The binder, a nanobody, covers a mostly helical surface of GfV-B39-ORF1 from Ichnoviriform, along with the target's N-terminus and a neighbouring loop.

Target sequence: MIHTPTIDELQTIDQIVGRIRSRQLTLSQFRPNDELSDNQRRLKENFNHQLKCMIDYLMILVQDLDVIPQGAAAILHST

Starting binder: QVQLQESGGGLVQAGGSLRLSCAASGTTVSIYPMGWYRQAPGKERELVASIGRSGRTYYADSVKGRFTISRDNAKNTVYLQMNSLKPEDTAVYYCAVHDVGGLTSGEPNVYWGQGTQVTVSS

Backbone model:
């Protein structure tokens, strides 16, 4: 059933959007891969994996909504 | 408690088809978003398809037009019809229930099945 987001759904979506944006910022601060140690490269890969998981979950959260919050729409459009 | 049992995997030639089933107990498949994920050796688990409570579906770009997720509420079962299979579809496929109302500390509650192996030979 397509529905208007509840207040709890909006709060959850806002939290996930915030975590996605924070991880995107962290990832943008890594130096190029050829300048990273093996440990730094593994950390970057872990952050990329976590980011993908959060984006997948955001898609699932908004899948049945009649209105997608602007922050979520921006993330899902750019992926 | 939620339990998911996948079935229908196996060995198939490229171009072939398989239908995966996910029988649920401890929940009703229409009240939570349901998804199929896959994990190939050495790769991270990825979302392949999902079906929302409304019946809206989502597919990864790599499977669009070839895979179809569906739901049979009477059998409490979710399916993944996989057509035009390619060797790169080889993976363990997992069914998942996303308990979107049970977030704690910002972590989603996801219930996983045990997985079913799909092997596509060239």
């Amino acid at each position: 059933m397509i529905h208007t987001p509840t207040i709890d759904e909006l709060q959850t979506i806002d939290q996930i959007v915030g975590r996605i944006r924070s991880r995107q910022l962290t990832l943008s601060q890594f130096r190029p891969n050829d300048e990273l140690s093996d440990n730094q490269r593994r950390l970057k890969e872990n952050f990329n994996h976590q980011l993908k998981c959060m984006i997948d979950y955001l898609m699932i959260l908004v899948q049945d909504l009649d209105v997608i919050p602007q922050g979520a729409a921006a993330i899902l459009h750019s992926t | 408690q939620v339990q998911l049992q996948e079935s229908g995997g196996g060995l198939v030639q490229a171009g072939g088809s398989l239908r995966l089933s996910c029988a649920a107990s401890g929940t009703t498949v229409s009240i939570y978003p349901m998804g199929w994920y896959r994990q190939a050796p050495g790769k991270e688990r990825e979302l392949v398809a999902s079906i929302g409570r409304s019946g809206r579906t989502y597919y990864a770009d790599s499977v669009k037009g070839r895979f179809t997720i569906s739901r049979d509420n009477a059998k409490n079962t979710v399916y993944l019809q996989m057509n035009s299979l390619k060797p790169e579809d080889t993976a363990v496929y997992y069914c998942a229930v996303h308990d979107v109302g049970g977030l704690t500390s910002g972590e989603p509650n996801v219930y996983w099945g045990q997985g079913t192996q799909v092997t596509v030979s060239s």

Numbering runs sequentially along each chain and follows no antibody scheme. At the start, the binder's CDR2 loop meets target M1, I2, M59 and Q63 to L65, while CDR3 lies across target T12, R19, Y57, I60 and L61. CDR1 and the framework also make contact.

All structures and binding effects described here are computed predictions, not measurements. Each variant makes one or more swaps in the template, the best design so far.

## Variant 1: R56H/P108I

How does R56H/P108I stack up against the starting template on predicted binding?

Result: Behind it. In the template, binder R56 rests against target I2 and Q63 and hydrogen-bonds to the backbone of Q63 and L65, while binder P108 sits against target Y57. The variant has no reliably modelled position on the target, and either swap could be responsible.

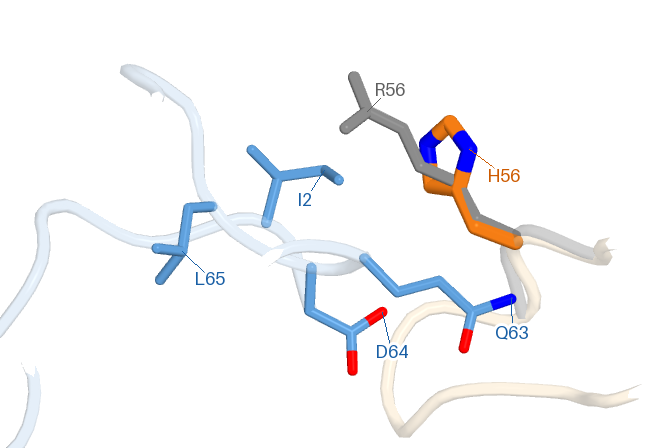
R56H laid onto the template's pose near target I2, Q63, D64 and L65, with the old side chain gray, the new one orange and target residues blue. Here and below, any dashes link polar atoms that lie close in one sampled model; the text goes by what most predictions agree on, which may be fewer bonds.

## Variant 2: V100L/G106F

Is V100L/G106F a gain-of-affinity pair of swaps?

Result: Yes, predicted affinity improves, and this becomes the template. Binder V100 touches target L61, whereas the longer leucine reaches Y57 and I60. Binder G106 offers a backbone hydrogen bond to target R19, whereas phenylalanine lies against Q15, I16 and R19. Binder R53 also gains a salt bridge to target D64, and the backbones of binder L103 and S105 bond to target T12 and Y57, respectively. Covering more nonpolar surface may help, though neither swap can be credited alone.

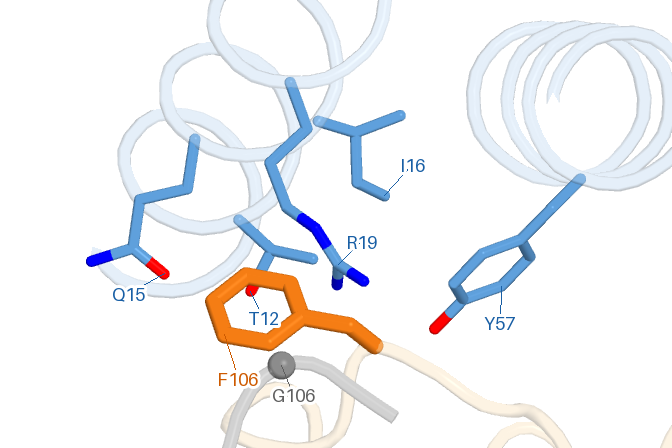
G106F beside target T12, Q15, I16, R19 and Y57.

## Variant 3: P33L/R56K

Does P33L/R56K weaken or strengthen binding to the target?

Result: It greatly weakens predicted binding, and no dependable pose emerges. Binder P33 normally touches target I60, where leucine may be too bulky. Lysine keeps the charge of binder R56 but lacks its branched, hydrogen-bonding tip, which may be needed to grip the target backbone.

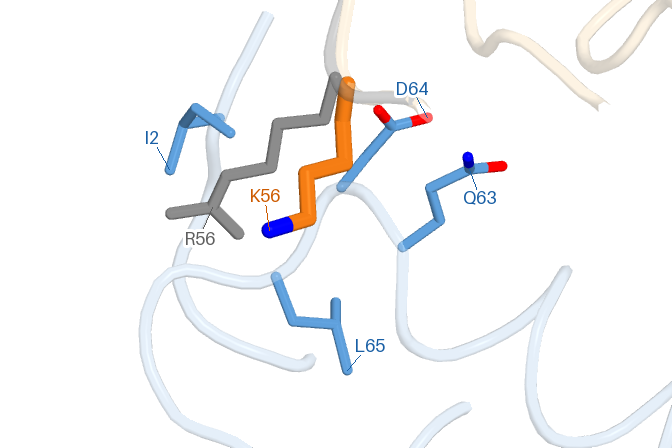
R56K overlaid on the template's pose near target I2, Q63, D64 and L65.

## Variant 4: S105G/F106G

Suppose S105G/F106G is introduced. What happens to binding?

Result: It is predicted to weaken, and the binder's placement becomes uncertain. The swaps remove the ring that covers target Q15, I16 and R19. Glycine could still make binder S105's backbone bond to target Y57, but consecutive glycines may leave CDR3 too flexible.

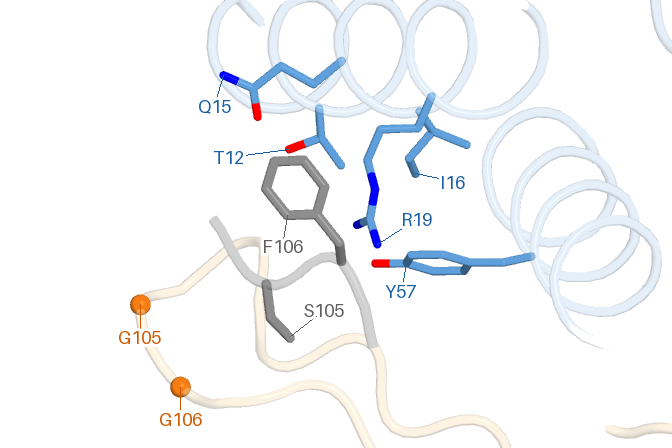
S105G/F106G overlaid on the template's pose near target T12, Q15, I16, R19 and Y57.

## Variant 5: R56L

Should R56L be considered a gain-of-binding variant?

Result: No, it loses much of its predicted binding and has no convincing pose. This swap isolates binder R56. Leucine offers nonpolar bulk, but its side chain cannot hydrogen-bond to the backbone of target Q63 and L65, so arginine's reach and polar tip probably matter.

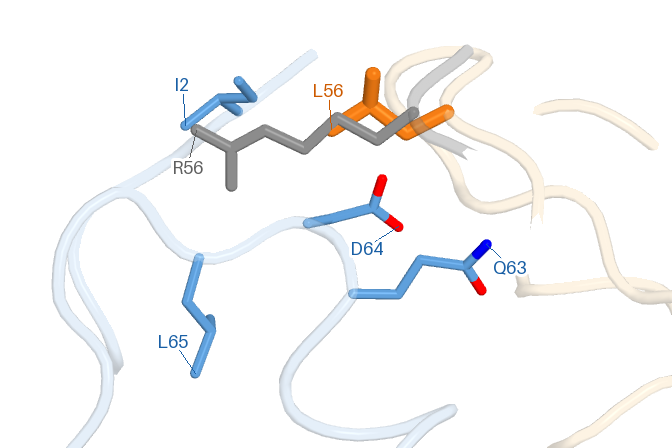
R56L beside target I2, Q63, D64 and L65.

## Variant 6: R53H/H98Q

Where does R53H/H98Q stand relative to the template?

Result: Far behind in predicted binding, with no reliable placement. Binder R53 forms a salt bridge with target D64, which a shorter, mostly neutral histidine is unlikely to keep. Binder H98 leans on target I60, and glutamine replaces its ring with a flexible amide. The two effects cannot be separated.

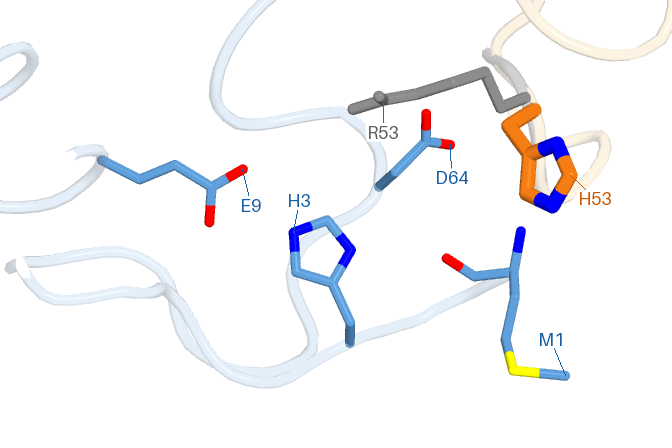
R53H overlaid on the template's pose near target M1, H3, E9 and D64.

## Variant 7: P108I

How does P108I compare with the template on predicted binding?

Result: Far behind it, and the complex cannot be modelled with confidence. Binder P108 rests against target Y57. Proline fits well against aromatic rings and restrains the backbone. Since isoleucine is also nonpolar, the loss suggests that shape or stiffness is what counts here.

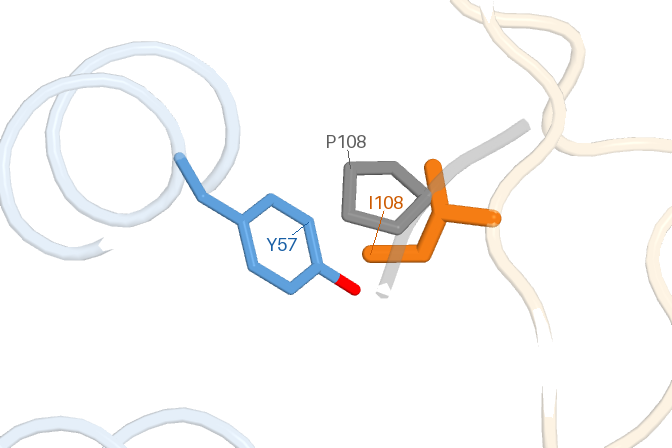
P108I overlaid on the template's pose beside target Y57.

## Variant 8: S54R

Is S54R a gain-of-affinity swap?

Result: No, predicted affinity falls sharply. Binder S54 nestles among target M1, I2 and D64, bonding to D64 through both backbone and hydroxyl. Arginine might seem a good partner for aspartate, but no trustworthy pose results, probably because the space is too small.

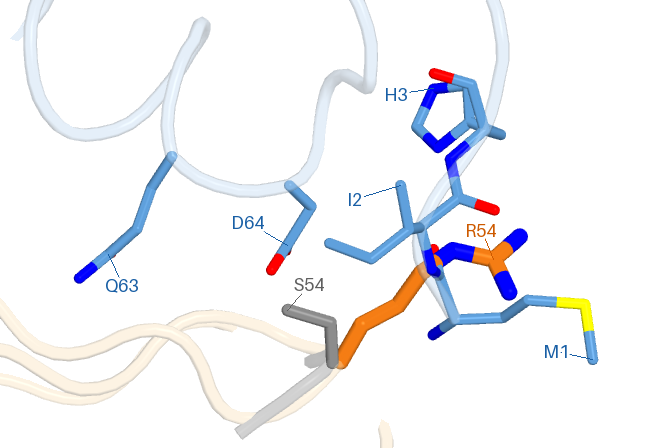
S54R overlaid on the template's pose near target M1, I2, H3, Q63 and D64.

## Variant 9: I51F/S105G

Does I51F/S105G strengthen or weaken binding?

Result: It markedly weakens modelled binding and leaves the pose unresolved. Binder I51 only grazes target Q63, and binder S105 bonds to target Y57 through its backbone, so side-chain contacts explain little. Phenylalanine may distort the base of CDR2, or glycine may loosen CDR3.

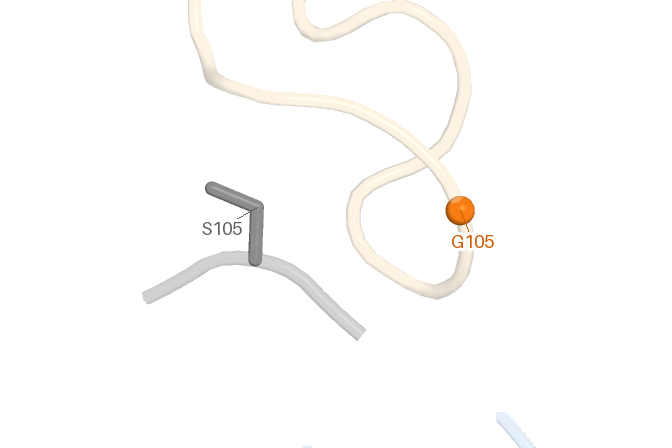
S105G overlaid on the template's pose, with no target residue close enough to draw.

## Variant 10: G52F/S54P

Suppose the binder carries G52F/S54P. How does its binding respond?

Result: It is expected to weaken greatly, and no credible pose appears. The backbone of binder G52 bonds to target Q63, a close approach that a large ring could block. Proline at binder position 54 has neither the hydroxyl nor the backbone NH that serine can offer target D64.

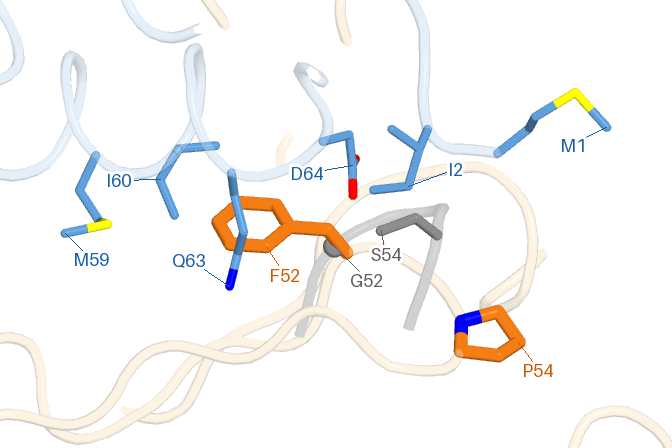
G52F/S54P overlaid on the template's pose near target M1, I2, M59, I60, Q63 and D64.

## Variant 11: G52A/S54P

Should G52A/S54P count as a gain-of-binding variant?

Result: No, predicted binding drops steeply, again without a settled pose. A much smaller residue at binder position 52, next to target Q63, brings no rescue. The shared S54P is a plausible cause, through lost bonding to target D64, although even alanine may be too large.

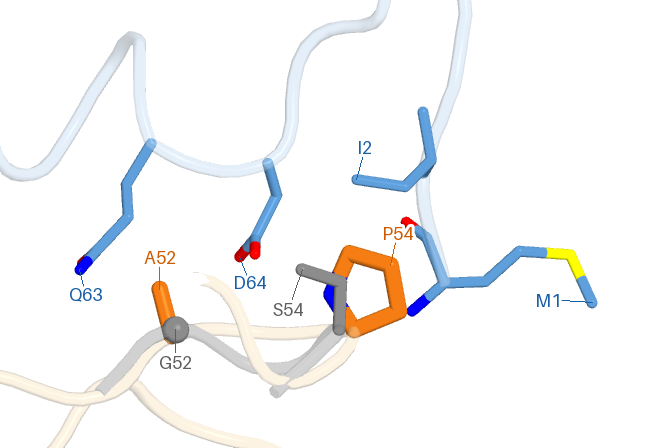
G52A/S54P overlaid on the template's pose near target M1, I2, Q63 and D64.

## Variant 12: L103I/F106G

Where does L103I/F106G stand against the template?

Result: About level in predicted binding, so the template stays. Binder L103 touches target D8 and E9, whereas isoleucine rests on T12 and keeps the backbone bond to it. Binder G106 only brushes the area that phenylalanine covers. Binder R53 loses its salt bridge to target D64, and binder S105 its bond to target Y57. The contacts do not explain why these losses cost so little, but the ring appears dispensable in this combination.

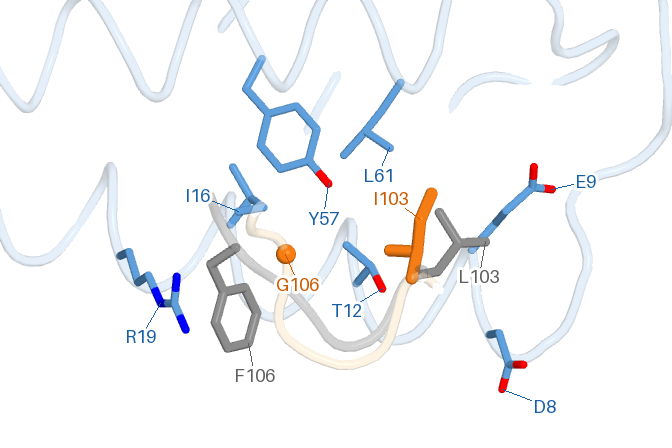
L103I/F106G beside target D8, E9, T12, I16, R19, Y57 and L61.

## Variant 13: G52E/L100H

How does G52E/L100H measure up to the template on predicted binding?

Result: Far behind it, with no firm placement. Glutamate adds bulk and charge where binder G52 approaches target Q63, next to the acidic D64. Histidine puts a polar ring where binder L100 meets target Y57 and I60. Either mismatch could account for the loss.

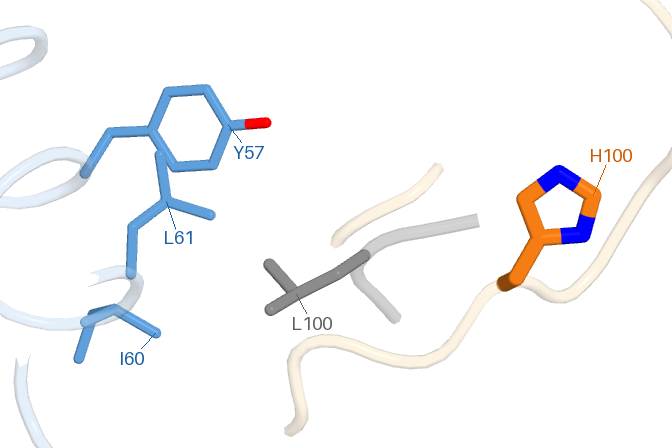
L100H overlaid on the template's pose near target Y57, I60 and L61.

## Variant 14: R56S/F106M

Is R56S/F106M a gain-of-affinity combination?

Result: No, it reduces predicted affinity, and the pose is uncertain. Serine is probably too short to replace binder R56's bonds to the backbone of target Q63 and L65. Methionine keeps binder position 106 nonpolar, but its own effect is unknown.

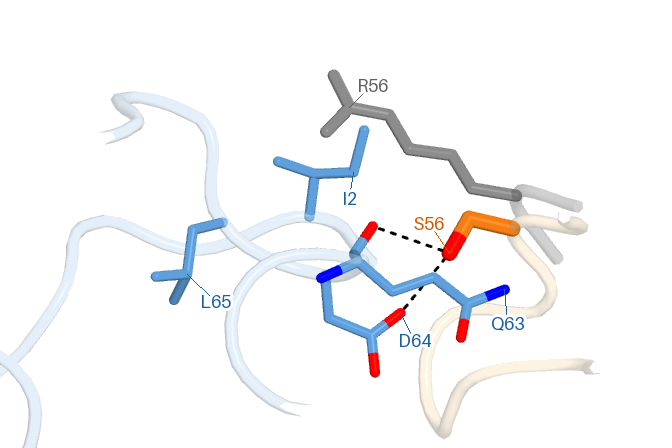
R56S beside target I2, Q63, D64 and L65.

## Variant 15: S50Y/F106W

Does S50Y/F106W weaken or strengthen the interaction?

Result: It severely weakens computed binding, leaving no reliable pose. Tyrosine is unlikely to fit where the small binder S50 hydrogen-bonds to target Q63. Tryptophan enlarges the ring facing target Q15, I16 and R19, so crowding is possible at either site.

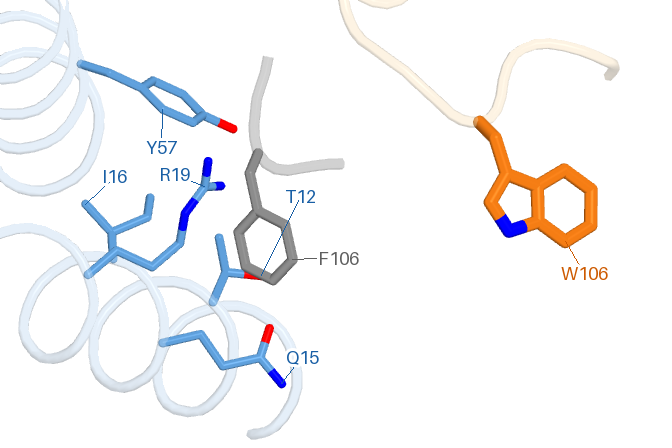
F106W overlaid on the template's pose near target T12, Q15, I16, R19 and Y57.

## Variant 16: G102R

Suppose G102R is introduced. What becomes of binding?

Result: It is predicted to improve, and G102R joins the template. Neither glycine nor arginine makes lasting contact with the target here, so the benefit may come from reshaping CDR3. Binder L103 now rests on target T12 in place of a backbone bond to it, binder T104's backbone bonds to target Y57, and binder S105 bonds to target Q15. In exchange, binder E44 loses its hydrogen bond to target H49, and binder L100 its contact with target Y57.

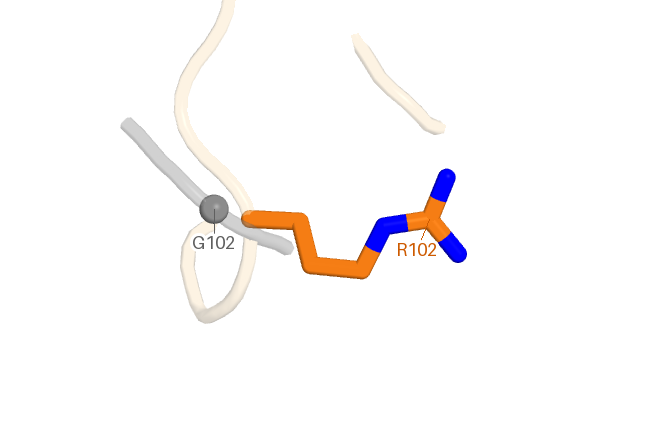
G102R, with no target residue close enough to draw.

## Variant 17: L103I

Should L103I on its own be considered a gain-of-binding variant?

Result: No, it loses predicted binding. Binder L103 lies against target D8, E9 and T12, while isoleucine keeps D8 and E9 but trades packing on T12 for a backbone bond. Binder T104 loses its bond to target Y57, and binder S105 its bonding and packing with target Q15. Isoleucine branches nearer the backbone, which may shift these neighbours.

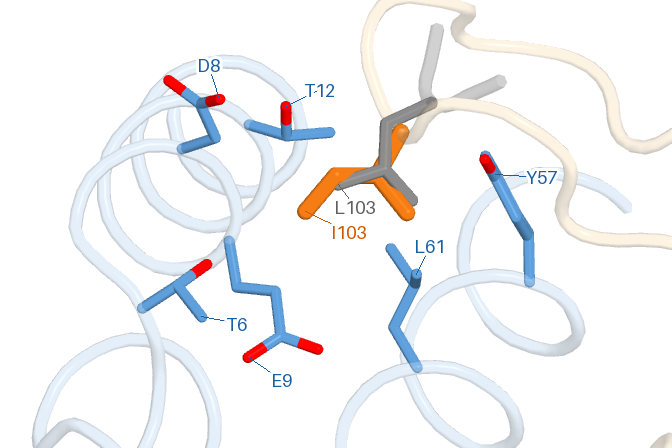
L103I beside target T6, D8, E9, T12, Y57 and L61.

## Variant 18: L103F

Where does L103F stand relative to the template?

Result: Behind it in predicted binding. The ring touches target E9 and L61, giving up leucine's contacts with D8 and T12. As with isoleucine, binder T104 loses its bond to target Y57 and binder S105 its hold on target Q15, suggesting that leucine's shape better supports this loop arrangement.

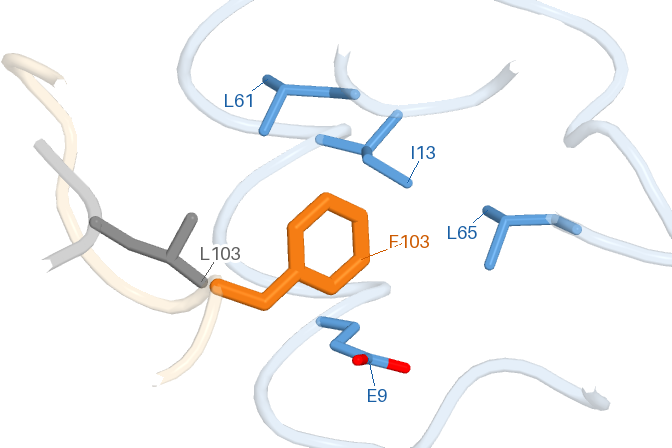
L103F near target E9, I13, L61 and L65, with the template laid onto the variant's pose.

## Variant 19: R53S/T104G

How does R53S/T104G stack up against the template on predicted binding?

Result: Ahead of it, and both swaps are kept. In this template, binder R53 bonds to target M1 and D64 only through its backbone. Serine retains those links and adds hydroxyl bonds to D64 and the backbone of M1. Binder G104 preserves threonine's backbone bond to target Y57, though binder L100 loses contact with target L61, and binder S105 with target Q15. Serine's added bonds plausibly drive the gain, but neither swap is tested alone.

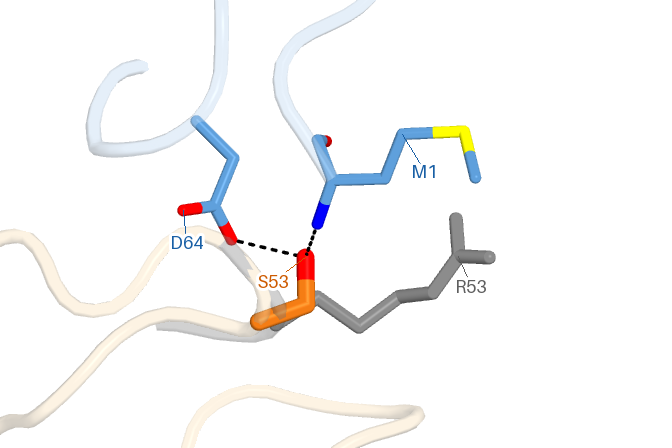
R53S beside target M1 and D64.

## What does this target want from a binder?

The best design carries R53S/V100L/G102R/T104G/G106F. Its predicted binding is far better than the starting binder's, and its interface is modelled with moderate confidence.

Final binder: QVQLQESGGGLVQAGGSLRLSCAASGTTVSIYPMGWYRQAPGKERELVASIGSSGRTYYADSVKGRFTISRDNAKNTVYLQMNSLKPEDTAVYYCAVHDLGRLGSFEPNVYWGQGTQVTVSS

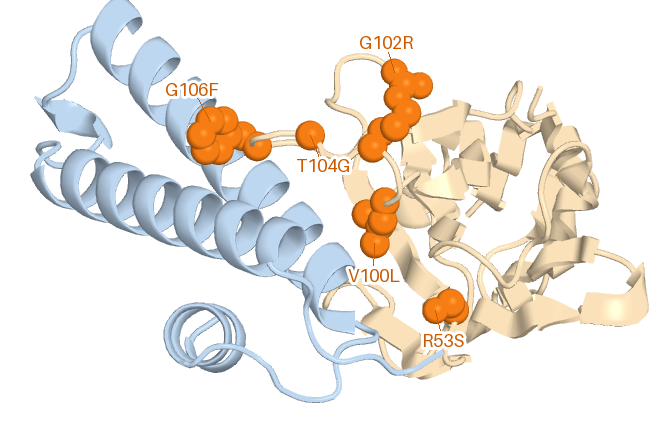
The whole final complex, with the target pale blue, the binder pale orange and side chains that differ from the start as orange spheres.

The predictions favor a close-fitting, hydrogen-bonding CDR2 against target M1, I2, Q63, D64 and L65. That means small residues at binder S50, G52, S53 and S54, and the long polar reach of R56. Single swaps support S54 and R56, while evidence for the others comes from pairs.

Along the helices, they favor binder P108 against target Y57, leucine at binder position 103 beside target D8 and E9, and binder P33, H98 and L100 around target I60, though these last three are tested only in pairs. Binder F106 covers target Q15, I16 and R19 but is not always needed, and binder R102 seems to help indirectly.

The swaps they disfavor are those that add bulk or proline to the tight CDR2 stretch, replace R56 or P108, or exchange L103 alone for isoleucine or phenylalanine. At these binder positions, similar charge or hydrophobicity appears to be a poor substitute for matching shape.